How can a small protein grip a surface that is part exposed strand and part acidic helix? The strand presents backbone groups that need hydrogen-bond partners, while the helix mixes charged side chains with a little nonpolar surface. This is the problem posed to a 93-residue minibinder by a DivIVA domain-containing protein from Micromonosporaceae.

The target sequence is: MRQHRIAIQMTFESNPHGTDEQFEEFLDAVQQQLDDLDREVQIAASLARRTAEFATTLEAATFEEAVNTLLVDIRTALHAAECHTGNWPQYVATDRNLQELQDV

The starting binder is: MRYRVKMNIGGERVLLLAKSKKEEVEFYITFKGEPYRIIVEKESKNSAIIRIIDKDGKVYTFLVVNKNGKPEIPQLSKDELDASEEEDVIEEN

The predicted pose of the binder on its target:
Amino acid sequence: MRQHRIAIQMTFESNPHGTDEQFEEFLDAVQQQLDDLDREVQIAASLARRTAEFATTLEAATFEEAVNTLLVDIRTALHAAECHTGNWPQYVATDRNLQELQDV
Amino acid sequence: MRYRVKMNIGGERVLLLAKSKKEEVEFYITFKGEPYRIIVEKESKNSAIIRIIDKDGKVYTFLVVNKNGKPEIPQLSKDELDASEEEDVIEEN
């Protein structure tokens, strides 16, 4: 088992586009759902492009297993946030990129 | 510790969300094809230092003060990194 520092970038689309504040509230809800799963995930987002990078450190045997674990957690959090009573449009993740982060 | 910070980087509004037991958190974001590393470090109960590190290793440093203080942001040159006046919220739970 090894520690892996990984990041997953996703781009979100919605119809209607929604306000920047609605996207912010959506991401707050997503982070809360990740916290409820006991996953410390840092989120950095570009509001204009509706992109978000989800970064964490987690223990897994391989990089692929680490990425899959984080992807499952993110998908769970996204689904749970969609079930929230928040006042935002339905967001759909359209693109994703995966990175293993270097120390320093 | 919980951080929620909004800032402008390269003319784009960026939102940073963190929940951590640590007093320092690190973000990564890519915009306009260039990677940025952002480090937020607790300075006091009411303030934090934000360091933005570009692809060349150049560091831009900001002091943000929550709620009852005026944010003090070092002025950046127009040619390097656009950091505009921002509304910052630092929450500790």
């Amino acid at each position: 088992m090894r520690q892996h520092r990984i990041a997953i970038q996703m781009t979100f689309e919605s119809n209607p586009h929604g306000t920047d504040e609605q996207f912010e509230e959506f991401l707050d809800a997503v982070q809360q759902q990740l916290d409820d799963l006991d996953r410390e995930v840092q989120i950095a987002a570009s509001l204009a492009r509706r992109t978000a990078e989800f970064a964490t450190t987690l223990e897994a045997a391989t990089f692929e297993e680490a990425v899959n674990t984080l992807l499952v957690d993110i998908r769970t959090a996204l689904h749970a946030a969609e079930c929230h009573t928040g006042n935002w449009p339905q967001y759909v993740a359209t693109d994703r990129n995966l990175q293993e982060l270097q120390d320093v | 510790m919980r951080y929620r910070v909004k800032m402008n980087i390269g003319g784009e509004r960026v939102l940073l969300l963190a929940k951590s037991k640590k007093e320092e958190v690190e973000f990564y974001i890519t915009f306009k094809g260039e990677p940025y590393r952002i480090i937020v470090e607790k300075e006091s109960k009411n303030s934090a230092i934000i360091r933005i590190i570009d692809k060349d290793g150049k560091v831009y440093t900001f002091l943000v003060v929550n709620k009852n203080g005026k944010p003090e942001i070092p002025q950046l040159s127009k040619d390097e990194l656009d950091a505009s006046e921002e509304e910052d919220v630092i929450e500790e739970n």

All structures and outcomes here are predictions from a model, untested by experiment.

At the start, the binder's second strand pairs with the target, backbone to backbone: binder R13, L15 and L17 meet target L47, A45 and I43. Its first strand offers positive charges to the target helix, and its third lies against target Q42 to A45. Each trial mutates the incumbent, the best binder so far, and is compared with it.

What does V25H do in the third strand, where valine only grazes target Q42? Predicted binding is about the same, and the starting design stays. Histidine also just brushes Q42, which suggests that neither side chain contributes much.

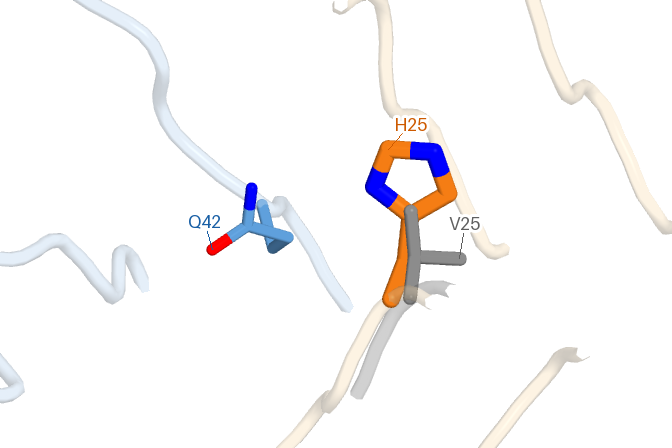
V25H is shown beside target Q42, with the old side chain gray, the new one orange and target residues blue. These views use one predicted model apiece and draw its polar contacts as dashes; the discussion ignores those that don't recur across predictions.

How do L15R, A18Q and K32L fare together? In the second strand, L15 rests on target E24 and pairs with A45, while A18 skims target Q31 and Q42; loop residue K32 just reaches target R49. The variant is predicted to bind far more weakly and is dropped. The model cannot place it reliably, so there are no new contacts to read. Long polar side chains may disrupt the pairing strand, but no single mutation can be blamed.

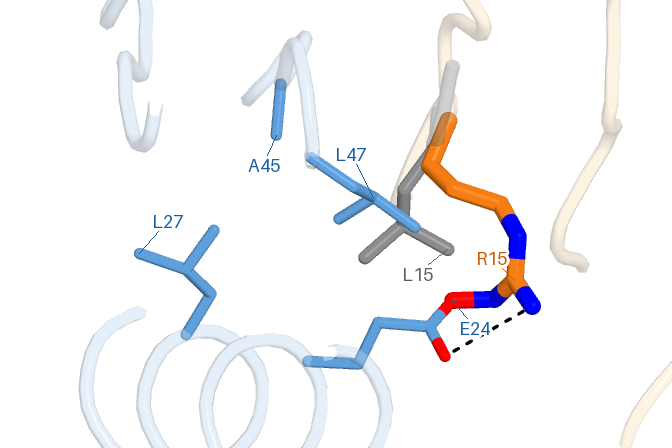
L15R is shown with target E24, L27, A45 and L47.

Does R37M matter, given that this fourth-strand arginine lightly touches target V104? Modelled binding is essentially unchanged, so arginine stays. Methionine finds no lasting partner, and a few third-strand contacts lapse, apparently at little cost.

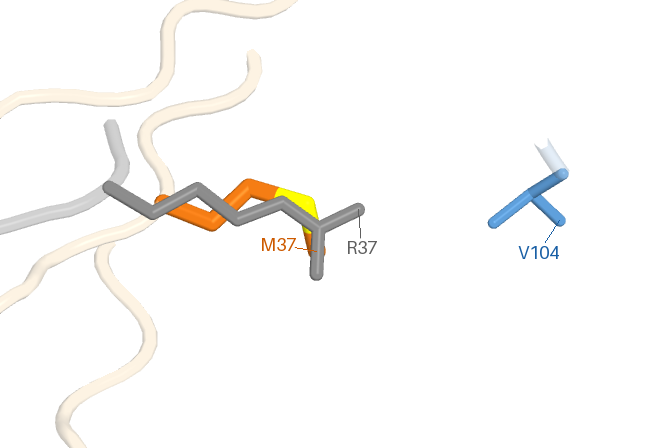
R37M is shown near target V104.

What follows from K19Q, which replaces a second-strand lysine that hydrogen-bonds to target Q32 and leans on D35? The variant is predicted to bind about as well and is not kept. Glutamine lies against target Q31 and D35 and makes a backbone hydrogen bond to Q42, while binder R2 takes up the bond to target Q32. One polar arrangement seems to substitute for another.

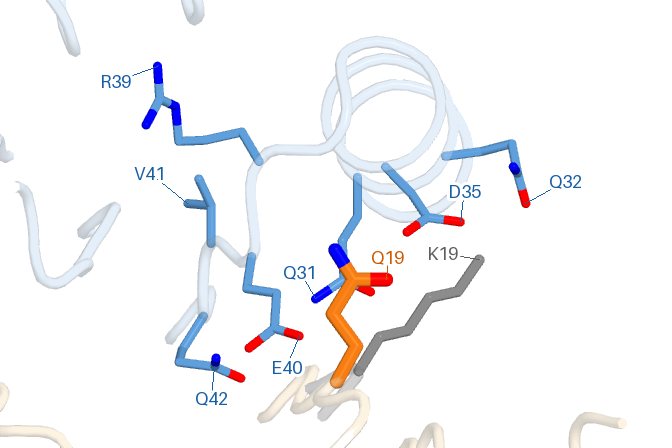
K19Q is shown among target Q31, Q32, D35, R39, E40, V41 and Q42.

What about K6R, L17I and E43K? Binder K6 forms a salt bridge with target E24, L17 sits against target L27 and D28, and E43 has no regular partner. Predicted affinity holds level, leaving the incumbent in place. Arginine bridges to target E21 as well as E24, isoleucine meets target L27 and Q31 while keeping the strand pairing, and binder K43 stays unengaged. Both interface mutations preserve their chemistry, which may explain the tie.

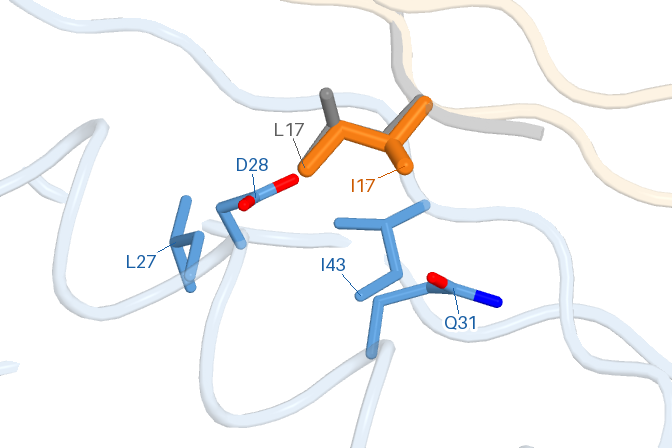
L17I is shown with target L27, D28, Q31 and I43.

What happens with F31L, at a third-strand phenylalanine that only brushes target R49? This variant is predicted to bind far more tightly and becomes the incumbent. Leucine itself merely grazes target S46, but binder L15, L17 and A18 gain packing against target L27, Q31 and Q42, respectively. The smaller side chain may let the sheet settle better, although the leucine's own contacts do not explain so large a gain.

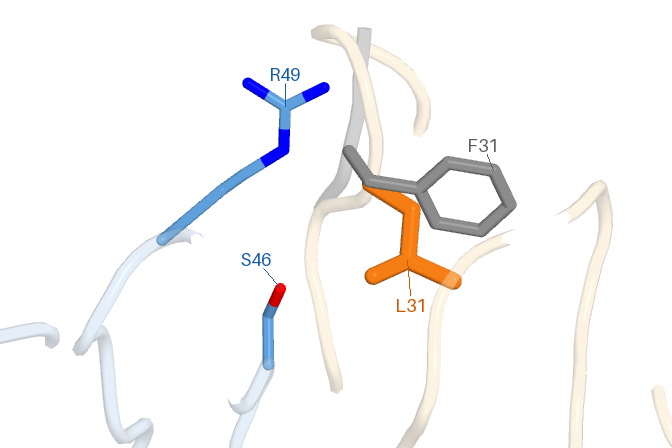
F31L is shown with target S46 and R49.

Does the charge reversal E80K register from a loop position with no stable target contact? Predicted binding stays much the same, and the mutation is set aside. Lysine makes no contact either, so the charge is probably too remote to count for much.

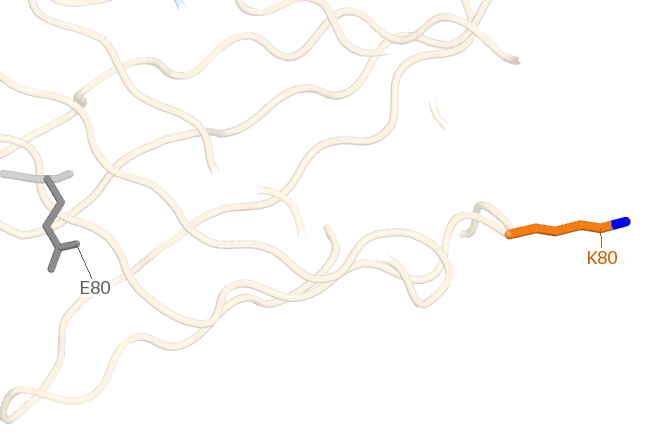
E80K is shown with the old binder overlaid on the new pose and no target residue close enough to draw.

What if E80K comes with P74T and E85A, in the seventh and eighth strands, where the original residues also lack target partners? The combination is predicted to bind about as tightly as the incumbent, which remains. All three replacements stay off the interface, consistent with that result.

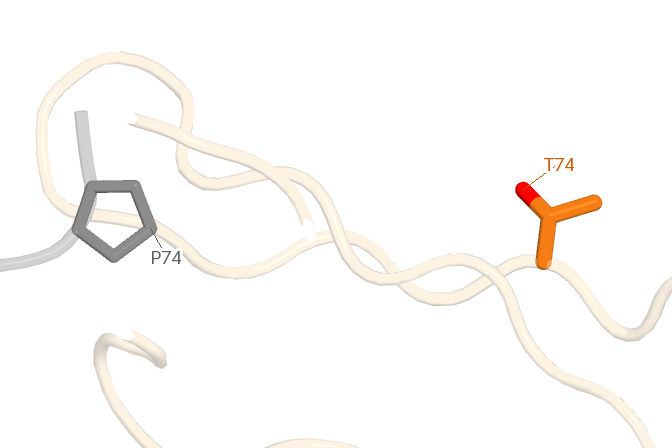
P74T is shown with the old binder overlaid on the new pose and no target residue in range.

How does the binder respond to G10L, L17I and K32N? Loop residue G10 has no steady partner, L17 rests on target L27 and Q31, and K32 skims target R49. Expected affinity hardly moves, and none is adopted. Isoleucine keeps the leucine's packing and adds target D28, while neither new loop residue engages. Similar hydrophobic coverage at position 17 plausibly accounts for the tolerance.

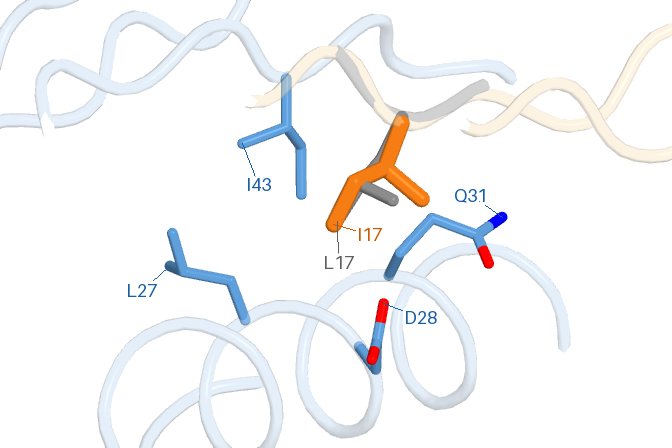
L17I is shown against target L27, D28, Q31 and I43.

What comes of P74T and E80K with the eighth-strand mutation D88L, all at positions without persistent target contact? The variant is predicted to bind more tightly, and all three pass into the new incumbent. They still lie off the interface; elsewhere, binder E26 gains a backbone hydrogen bond to target R5, and binder R37 loses its packing on target V104. That bond also appears in trials with no gain, so the contacts leave the result unexplained. D88L is the new ingredient and might favor the binder's fold, but it is not tested alone.

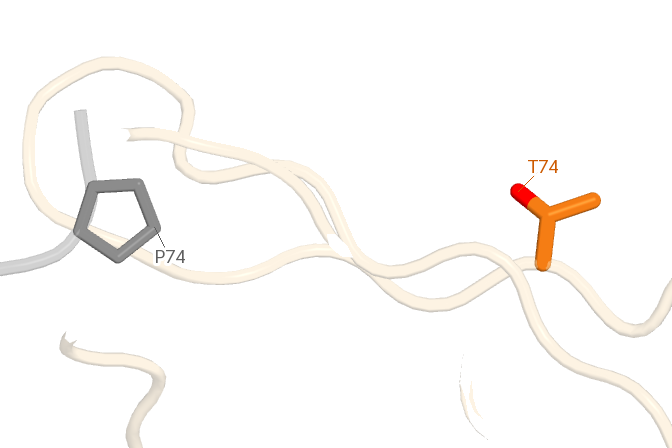
P74T is shown with the old binder superimposed on the new pose, too far from any target residue for one to be drawn.

What does I29Y do where a third-strand isoleucine covers target A44 and A45? Computed binding is comparable, so isoleucine stays. Tyrosine lies on target A44 and S46 and hydrogen-bonds to R49, while binder E12 loses its bond to target S46 and its packing on R49. The gains and losses may cancel.

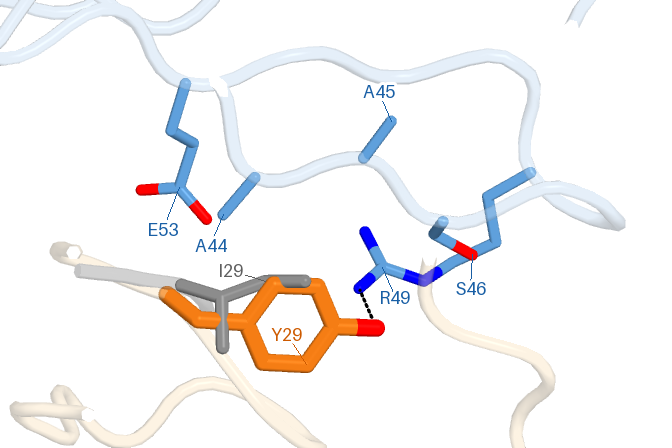
I29Y is shown with target A44, A45, S46, R49 and E53.

How do K6R, L17V and E87Q compare with the incumbent? There, K6 bridges to target E24, L17 contacts target L27 and Q31, and E87 has no lasting partner. The two designs are predicted to bind similarly, and nothing is carried forward. Arginine retains the salt bridge, valine packs against target Q31 and I43, and glutamine remains unengaged. The preserved charge and backbone pairing probably suffice.

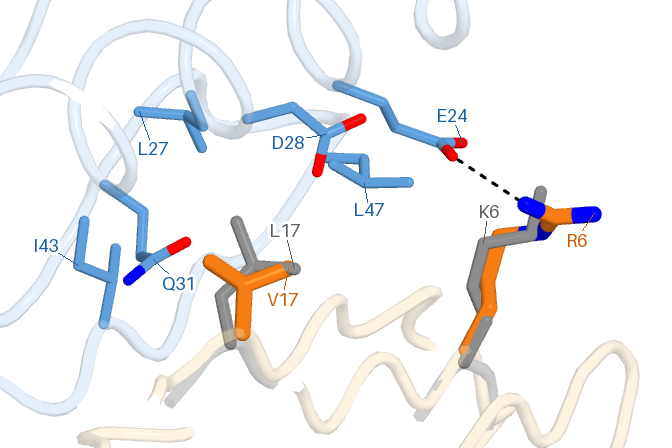
L17V and K6R are shown with target E24, L27, D28, Q31, I43 and L47.

What is the effect of S20A, at a second-strand serine that hydrogen-bonds to target E40? Predicted affinity is little altered, and serine is retained. Alanine loses the bond and scarcely reaches E40. Such a bond may be worth little because water can take its place.

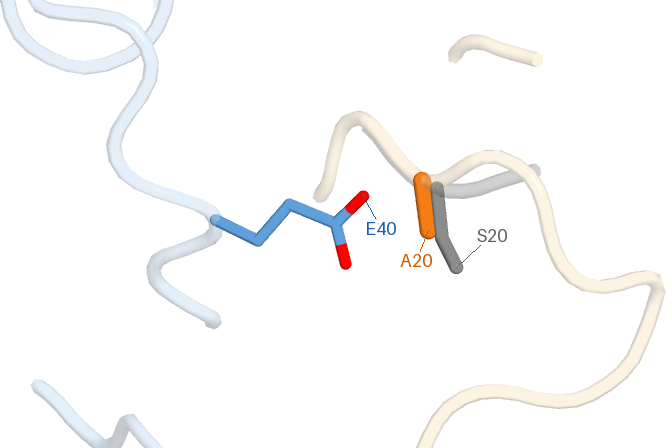
S20A is shown beside target E40.

What about E12P, where a second-strand glutamate hydrogen-bonds to target S46 and forms a salt bridge with R49? The variant is predicted to bind about equally well, so the incumbent stands. Proline gives up both interactions and only skims S46, suggesting that they add little net stability.

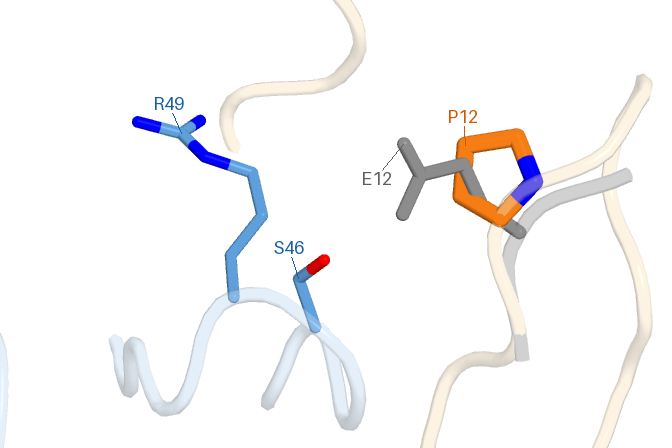
E12P is shown with target S46 and R49.

What does L17I do alone, replacing the leucine that lies against target L27 and Q31? The prediction is again a tie in binding, and leucine stays. Isoleucine touches both residues, adds packing on target I43 and keeps the backbone pairing. The position appears to accept several branched nonpolar side chains.

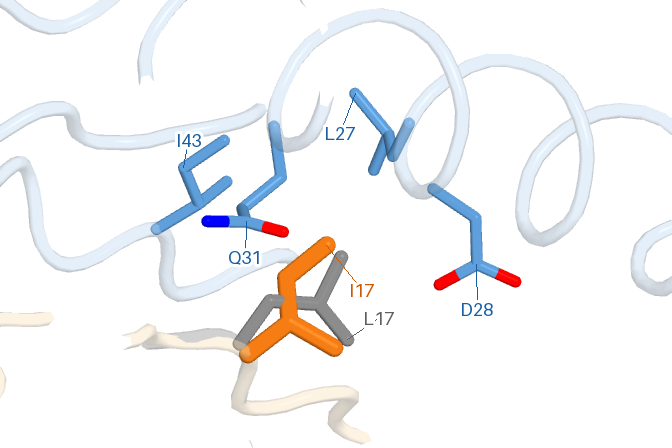
L17I is shown among target L27, D28, Q31 and I43.

What happens with A18L, which enlarges a second-strand alanine resting on target Q42? The variant is predicted to bind far more weakly and is discarded. Leucine only brushes target Q31 and Q42. Binder R2 and S20 lose their hydrogen bonds and binder F27 leaves target I43, although other contacts form nearby. The larger side chain may not fit where alanine does, forcing the strand to shift. That would also agree with the earlier result for the combination containing A18Q.

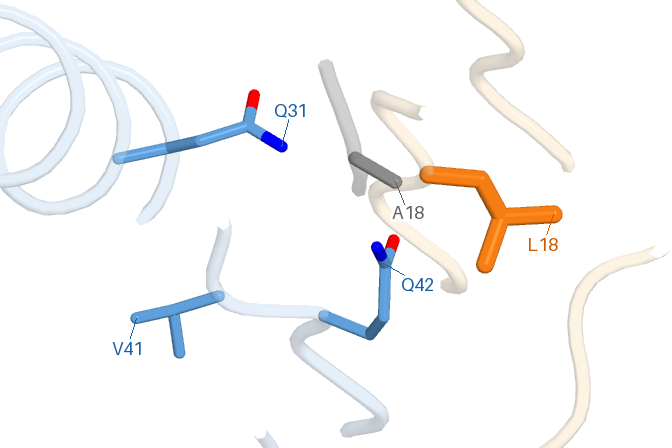
A18L is shown with target Q31, V41 and Q42.

The best design overall carries F31L, P74T, E80K and D88L. Its interface is modelled with confidence, and it is predicted to bind far more tightly than the start.

Its sequence is: MRYRVKMNIGGERVLLLAKSKKEEVEFYITLKGEPYRIIVEKESKNSAIIRIIDKDGKVYTFLVVNKNGKPEITQLSKDKLDASEEELVIEEN

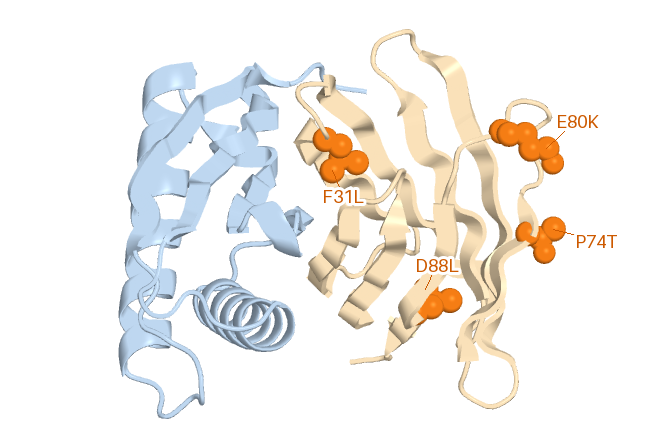
The final complex is shown with the target pale blue, the binder pale orange and the side chains that differ from the start as orange spheres.

For this target, the predictions favor a binder strand whose positions 13, 15 and 17 pair with the backbone of target L47, A45 and I43. Nonpolar side chains flank that seam: leucine at binder position 15, leucine, isoleucine or valine at 17, and binder F27 and I29 over the target strand. Positive side chains at binder positions 4, 6 and 13 face the acidic helix, though no trial removes those charges. Binder position 31 strongly favors leucine over phenylalanine, and T74, K80 and L88 help as a group, whereas positions 12, 19, 20 and 29 tolerate the replacements tried. The predictions favor keeping alanine at binder position 18, avoiding both a bulky leucine there and the combination of L15R, A18Q and K32L.